# Fitting a minibinder to lumazine synthase

How does a small protein hold on to a surface that mixes charged side chains, nonpolar patches and exposed backbone? Water already serves the polar groups well, so a binder that covers them must offer something in return. That is the problem at this site on 6,7-dimethyl-8-ribityllumazine synthase from the Patescibacteria group, where helices lie beside a strand.

The target's sequence is: MQINKKLPKFDARLMKVGLVVARFNSEITEKLLASALRALKEYKVLDKNIAIVSVAGSMELPYALQKMVKIRHFNALIALGCIIRGDTPHFDYVAKTAQEGALRVSLDHDIPIGFGVLTVNTPAQARKRLHVGGEATVAALDLARLKI

Our starting minibinder, 93 residues long, is: MEEDKIYKYKAKLIDENGKEYELEIILIVDPSGEAKLYPISQDPKLLTLKFGEEVNVKTLEDVEKLIKESGFKVEKDEDGKLILYPLNKENLE

Predicted starting complex, target first:
């Protein structure tokens, strides 16, 4: 794998960022949120420019993302959730809804959305991927630079 | 400290008209010990709430003090839920 160990950080102090976090599996999603917020701080996003909304679960992420876009201006949005496989195909429907819905909002409203939703088979797997919150955030911030 | 510590507090905000907004307040303490409070809301009116920064937040009373210093009157109900009354309208922008 050919990857820089550390990409150059940029200054995002003027960016307004909205985060939508699912309450379901809150032990995990709160840590995803902390990872995302750490990334925002590292890229100098001001606290006054950060808005955080929660929803019941990952299926509710697309609607909330669209609602946030329509209420006020954001340079980027971050969707945070954790979906753990159960005994039925519900897992696949929830994951597909969240991913495709977030993509639709992003393209319909011309706004980067960092997709920090874990889809795993066990809680232990989720706890190993908490950094995804920050990675999704950085990706969204980087995309937002294309419009500045 | 290898990861952030996260503490969560149930709260509601009551505006000048008596309208109630449910929220949670999350305290995040990073590995260096720096602490920040973030509101988490289900209501877009609260999207730009902000709290001050305090590196020595250790108790609920410390959290209450930080919220008060951010321009709110703070009360607790019998279950320990925080009730916030903004002291001016700029806290609801």
């Amino acid at each position: 794998m050919q990857i820089n160990k550390k990409l150059p950080k940029f200054d995002a102090r003027l960016m307004k960022v909205g985060l939508v976090v699912a309450r379901f599996n809150s032990e995990i999603t709160e840590k995803l949120l902390a990872s995302a917020l750490r990334a925002l701080k590292e890229y100098k996003v001001l606290d006054k420019n950060i808005a955080i909304v929660s929803v019941a679960g990952s299926m509710e992420l697309p609607y909330a993302l669209q609602k946030m876009v329509k209420i006020r201006h954001f340079n980027a949005l971050i969707a945070l959730g954790c979906i753990i496989r159960g005994d039925t195909p519900h897992f696949d429907y929830v994951a597909k809804t969240a991913q495709e819905g977030a993509l639709r909002v992003s393209l319909d409203h011309d706004i980067p959305i960092g997709f920090g939703v874990l889809t795993v088979n066990t809680p232990a797997q989720a706890r190993k991927r908490l950094h995804v919150g920050g990675e999704a955030t950085v990706a969204a911030l980087d995309l937002a630079r294309l419009k500045i | 400290m290898e990861e952030d510590k996260i503490y969560k507090y149930k709260a509601k905000l009551i505006d000048e008209n008596g309208k109630e907004y449910e929220l949670e307040i999350i305290l995040i303490v990073d590995p260096s010990g720096e602490a920040k409070l973030y509101p988490i809301s289900q209501d877009p009116k609260l999207l730009t709430l902000k709290f001050g920064e305090e590196v020595n937040v250790k108790t609920l009373e410390d959290v209450e003090k930080l919220i008060k210093e951010s321009g709110f009157k703070v009360e607790k109900d019998e279950d320990g839920k925080l009730i916030l009354y903004p002291l001016n309208k700029e806290n609801l922008e």

Every structure and outcome here comes from comparing computer predictions, and none is measured. Each step makes replacements in the parent sequence, the best design so far, and is judged against it.

## The strands and their neighbouring loops

Binder Ile26 grazes target Glu30 and Leu33, while binder Lys36 forms a salt bridge with target Asp47. How would I26V+K36R change the interaction? It likely wouldn't, according to the prediction, and the parent stays. Val26 has no steady contact. Arg36 hydrogen-bonds to the backbone of target Leu37 but approaches the positive Lys41, while binder Tyr38 picks up target Asp47. Gains and losses may cancel.

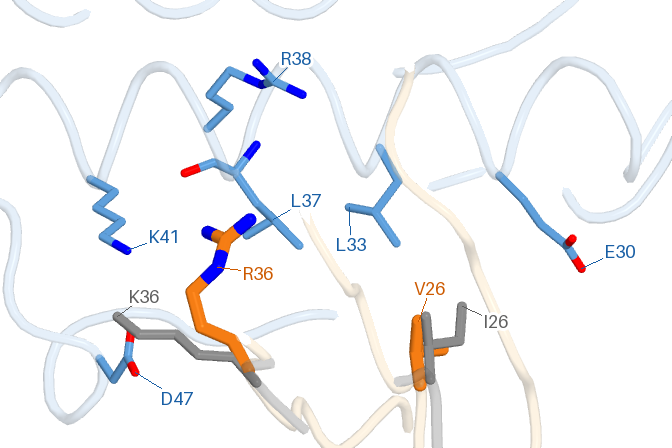
K36R and I26V, with old side chains in gray, new ones in orange, and target residues, including Glu30, Leu37, Lys41 and Asp47, in blue. These views use one predicted model apiece and draw its polar contacts as dashes; the description keeps to bonds found in a majority of the models.

Binder Asp4, in a loop, rests against target Ala34 and pairs with Arg38, and binder Lys36 still pairs with target Asp47. Is D4E+K36D harmful or helpful? Neither, apparently, for predicted binding, so we keep the parent. Glu4 preserves the bridge to Arg38. Asp36 finds a partner in target Lys41, perhaps offsetting its repulsion from Asp47.

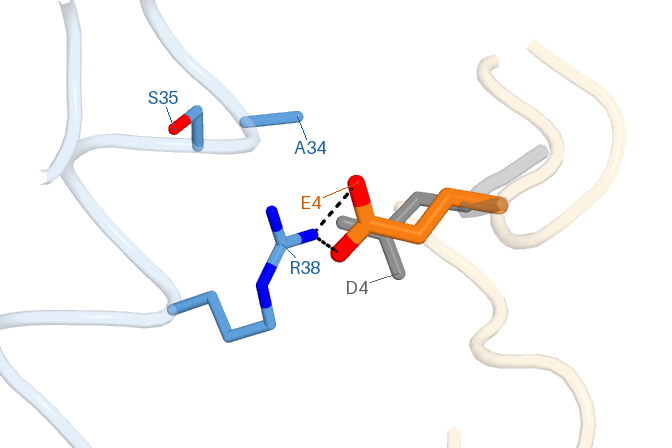
D4E beside target Ala34, Ser35 and Arg38.

On the binder's third strand, Pro39 brushes target Ile52, and Ser41 hydrogen-bonds to that residue, backbone to backbone. Would you expect P39F+S41M to destabilise the complex? No, its modelled stability likely stays the same, and the pair is set aside. Phe39 hardly reaches Ile52 either, so its ring probably adds little. Met41 extends the backbone pairing to target Ser54, while binder Asp4 slips off target Ala34.

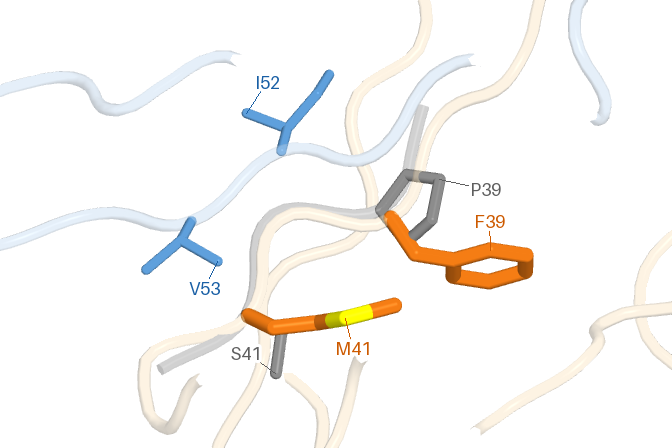
S41M and P39F near target Ile52 and Val53.

Take Ser41 again, with its backbone bond to target Ile52, alongside binder Glu53, a loop residue without a regular partner. Is S41M+E53D predicted to strengthen or weaken binding? Neither, and the parent is unchanged. Met41 again adds backbone bonding to target Ser54, and Asp53 stays out of contact. Because strands pair through their main chains, the side chain at 41 may matter little.

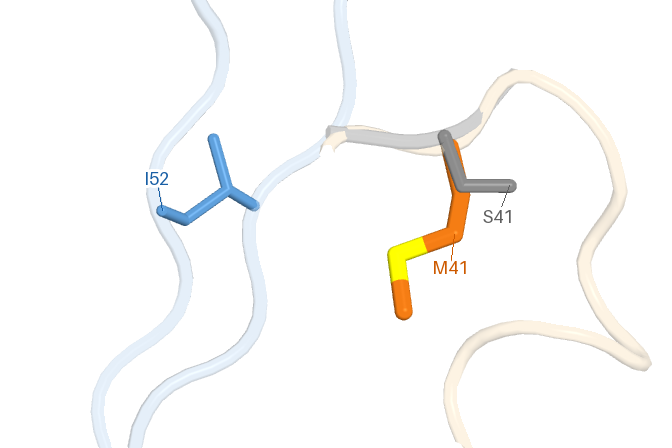
S41M opposite target Ile52.

Binder Ile28 sits against target Ala34, and binder Ile40 covers target Ile52, Val53 and Ser54. If you tried I28L+I40S, what would you anticipate? Essentially no change in computed binding, so neither replacement is kept. Ser40 touches only Ile52, but hydrogen-bonds to its backbone, and Leu28 now reaches target Leu37 as well. These additions may repay the lost packing.

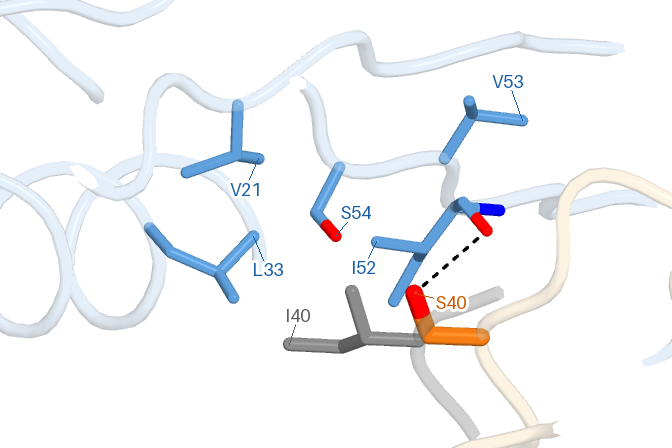
I40S among target Leu33, Ile52, Val53 and Ser54.

Return to binder Asp4, against target Ala34 and Arg38, and binder Pro39, at the fringe of target Ile52. Can you tell me whether binding gets worse or better with D4L+P39Y? Worse, most likely, by prediction, and the parent stands. The binder cannot be placed reliably, so there are no contacts to explain the decline or to say which replacement causes it.

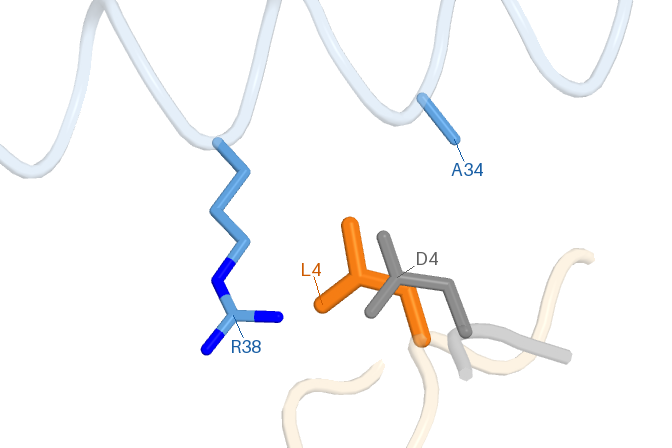
D4L with target Ala34 and Arg38.

While Asp4 bridges to target Arg38, binder Asp30 on the second strand only skims target Arg38 and Lys41. How would D4W+D30E change the interaction? The expected strength is about the same, and we retain the parent. Trp4 lies against Arg38, trading a charge pair for packing. Glu30 forms a salt bridge with Lys41, plausibly because its extra methylene supplies the reach.

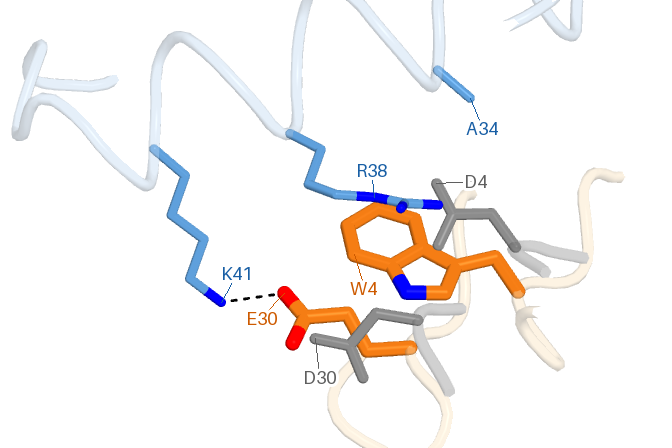
D4W and D30E facing target Ala34, Arg38 and Lys41.

Binder Ile6, on the first strand, leans on target Glu30 and Lys31. Binder Leu47, in a loop, meets target Ala51 and Arg72. Is I6L+L47R harmful or helpful? Apparently neither in the model, so the parent remains. Leu6 keeps only Glu30. Arg47 keeps both neighbours, and its long aliphatic stem may stand in for leucine despite the like charge of Arg72.

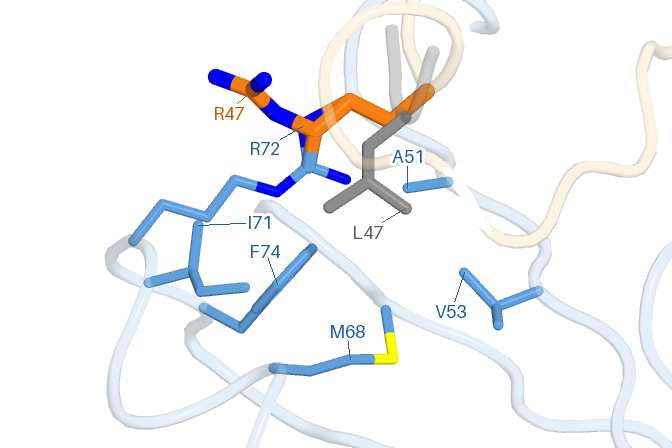
L47R near target Ala51, Met68, Ile71 and Arg72.

Binder Thr48 makes glancing contact with target Arg72, and binder Asp4 has its usual partners, Ala34 and Arg38. Would you expect D4E+T48L to destabilise the complex? No, predicted stability likely holds level, and the pair is not adopted. Glu4 keeps the salt bridge, and Leu48 settles against Arg72, a contact that seems to add little.

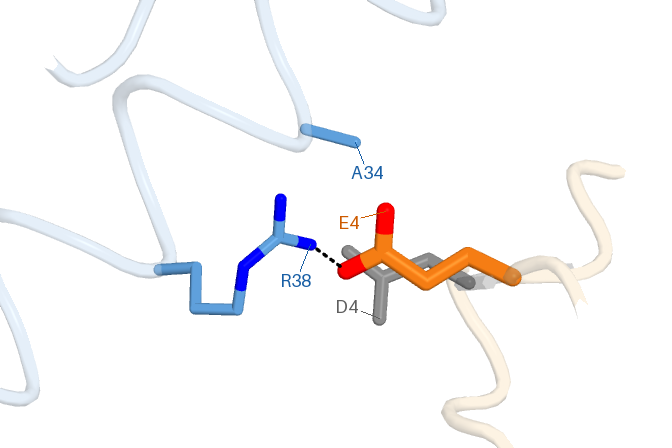
D4E next to target Ala34 and Arg38.

On the third strand, binder Tyr38 lies over target Leu37 and Ile52, and binder Ser41 pairs with the Ile52 backbone. Is Y38P+S41T predicted to strengthen or weaken binding? To weaken it greatly, and we discard it. No trustworthy bound arrangement emerges. Proline is the natural suspect, since it removes both an aromatic ring and a backbone NH from a strand, but the two replacements are not tested apart.

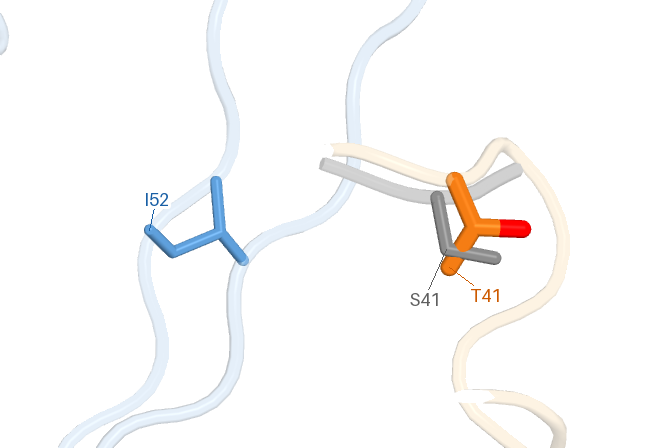
S41T alongside target Ile52.

Consider Asp4 once more, touching target Ala34 and Arg38, together with the unengaged binder Glu53. If you tried D4S+E53D, what outcome would you anticipate? Essentially no predicted change, which leaves the parent in place. Ser4 scarcely reaches Arg38, and Asp53 just brushes target Asp47. The salt bridge appears dispensable, perhaps because water solvates these charges about as well as they satisfy each other.

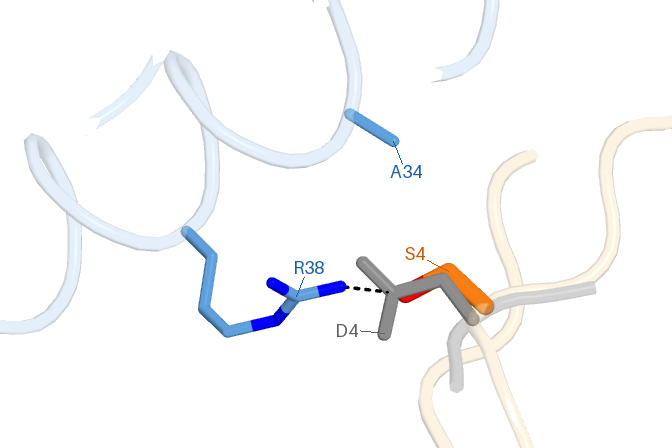
D4S across from target Ala34 and Arg38.

## The loop after the third strand

Binder Gln42 lightly touches target Arg23, Val53 and Ser54, and binder Leu46 has no consistent contact. Can you tell me whether binding gets worse or better with Q42L+L46M? Better, most likely, in the prediction, and this becomes the parent sequence.

Leu42 remains peripheral, but Met46 nestles among target Ala51, Val53, Met68, Arg72 and Phe74. Its neighbours shift too: binder Thr48 gains a hydrogen bond to target Arg72, and binder Pro44 moves from target Ile71 to Lys67. Flexible methionine may suit this largely nonpolar patch, although we cannot separate its contribution from that of Leu42.

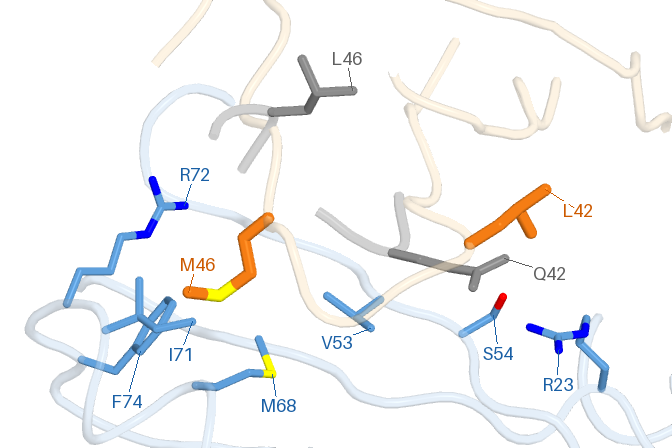
L46M and Q42L, with the old binder laid onto the new pose, near target Arg23, Val53, Met68, Arg72 and Phe74.

In this parent, neither binder Leu47 nor Gly52 steadily touches the target. How would L47R+G52K change the interaction? It would strengthen it, the model predicts, and both replacements join the parent sequence. Yet neither new residue makes a lasting contact. Binder Pro44 regains target Ile71, while binder Met46 loses target Val53, Met68 and Arg72. The contacts do not explain this gain.

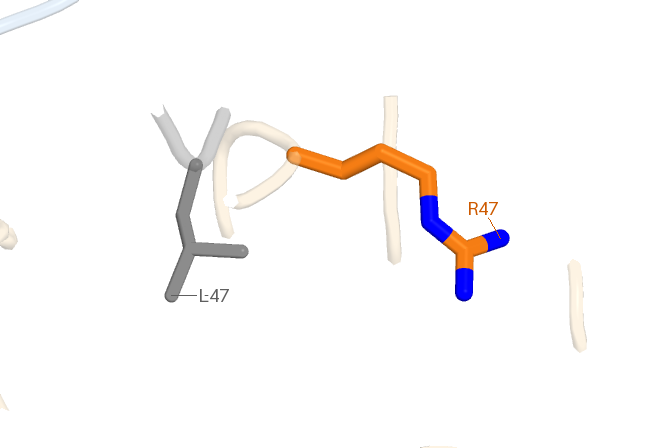
L47R, with no target residue close enough to be drawn.

## The strands facing the target's helix and strand edge

Binder Lys8 forms a salt bridge with target Glu30, as binder Glu34 does with target Lys41. Is K8N+E34Y harmful or helpful? Neither, apparently, for computed binding, and the parent carries on. Asn8 and Tyr34 hydrogen-bond to the same respective partners, suggesting that neutral polar groups serve here about as well as charges.

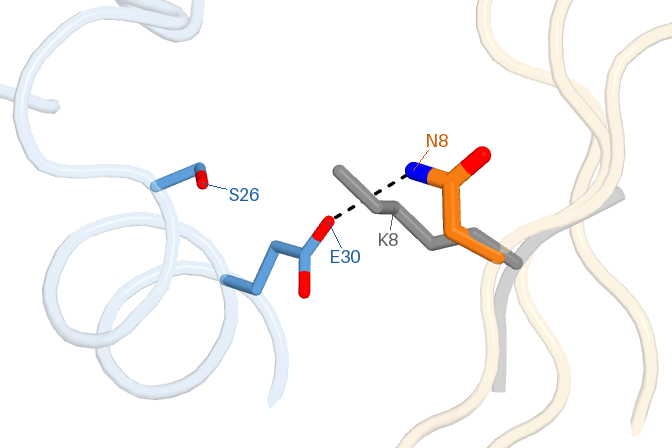
K8N near target Ser26 and Glu30.

Binder Ile6 rests on target Glu30 and Lys31, and the binder's terminal Glu93 grazes target Lys48. Would you expect I6Y+E93Q to destabilise the complex? Yes, the modelled complex is likely destabilised, so the pair is dropped. Tyr6 contacts target Glu30 and Leu33, and Gln93 lies against Lys48, but binder Lys8 stops packing against Glu30. The bulky ring may be crowding its neighbour.

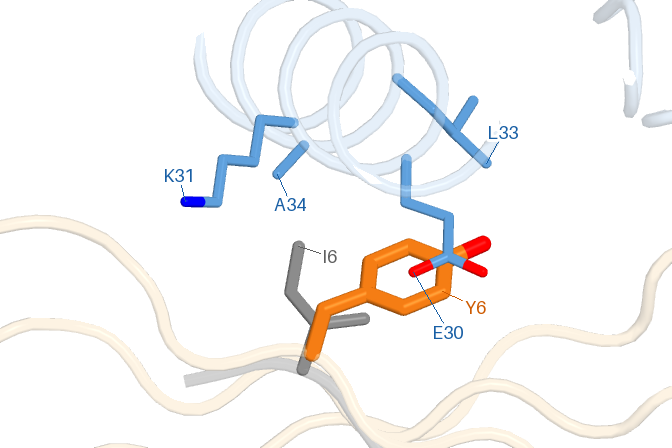
I6Y against target Glu30, Lys31, Leu33 and Ala34.

Ile6 therefore still meets target Glu30 and Lys31, and in this parent binder Ser41 pairs with the backbones of target Ile52 and Ser54. Is I6T+S41A predicted to strengthen or weaken binding? To strengthen it, and both replacements are carried forward. Thr6 touches Glu30 and hydrogen-bonds to it, binder Ile26 closes onto Glu30 too, and Ala41 preserves the backbone pairing. A small hydroxyl-bearing residue plausibly suits the carboxylate better than isoleucine does, though alanine may share the credit.

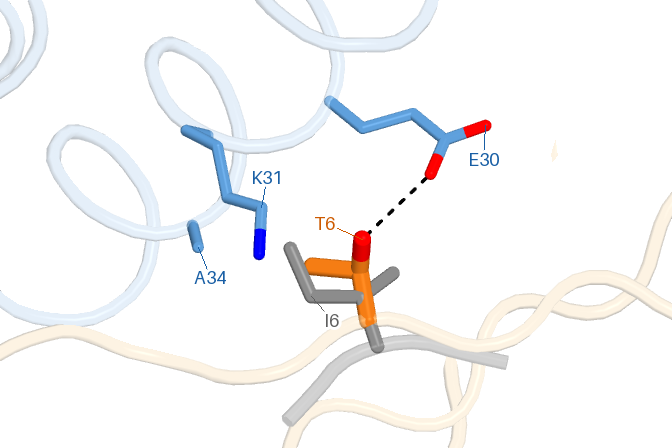
I6T beside target Glu30, Lys31 and Ala34.

Binder Ile40 sits against target Ile52 and Ser54, while binder Thr48 hydrogen-bonds to target Arg72 and the backbone of Ile50. If you tried I40Y+T48D, what would you anticipate? A large decline in predicted binding, so the parent is kept. The binder's position becomes too uncertain to read contacts. Since the smaller serine is tolerated at 40 in an earlier step, tyrosine may be too large, but disturbing the Thr48 bonds could also contribute.

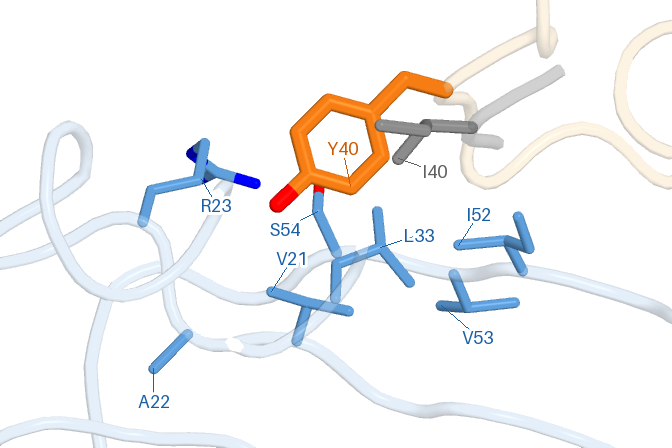
I40Y among target Val21, Arg23, Leu33, Ile52 and Ser54.

## The whole interface

The best design carries I6T+S41A+Q42L+L46M+L47R+G52K. It is predicted to bind far better than the start, and its interface is modelled with confidence.

Its sequence is: MEEDKTYKYKAKLIDENGKEYELEIILIVDPSGEAKLYPIALDPKMRTLKFKEEVNVKTLEDVEKLIKESGFKVEKDEDGKLILYPLNKENLE

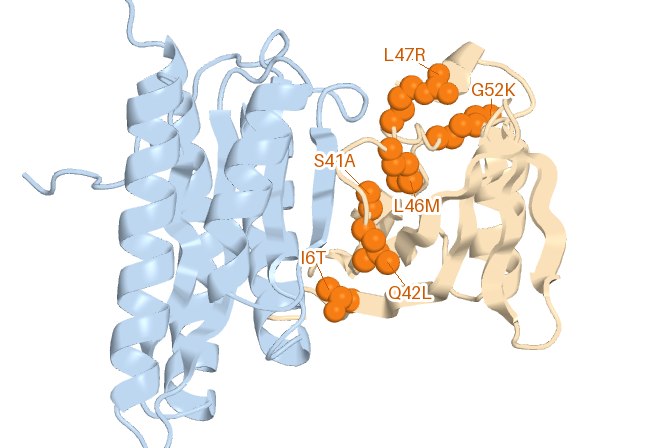
The final complex, with the target in pale blue, the binder in pale orange, and side chains that differ from the start as orange spheres.

So what does this target want? The predictions favor a binder strand that pairs with the backbone of target Ile52 and Ser54 through position 41, where alanine suffices. Beside it, they favor Tyr38 over target Leu37 and Ile52, and a modestly sized residue such as isoleucine at 40. Facing target Glu30, they favor a small hydrogen-bond donor at binder position 6.

In the binder's loop, Leu42 with Met46 and Arg47 with Lys52 are favored as pairs, although the loop's steady contacts in the final model come from Pro44, on target Val53 and Ile71, and Thr48, bonded to target Ile50 and Arg72. The salt bridges at binder positions 4, 8, 34 and 36 look negotiable. What the predictions suggest avoiding, with the caution that each is seen only alongside another replacement, is proline at 38, tyrosine at 6, tyrosine at 40 with aspartate at 48, and leucine at 4 with tyrosine at 39.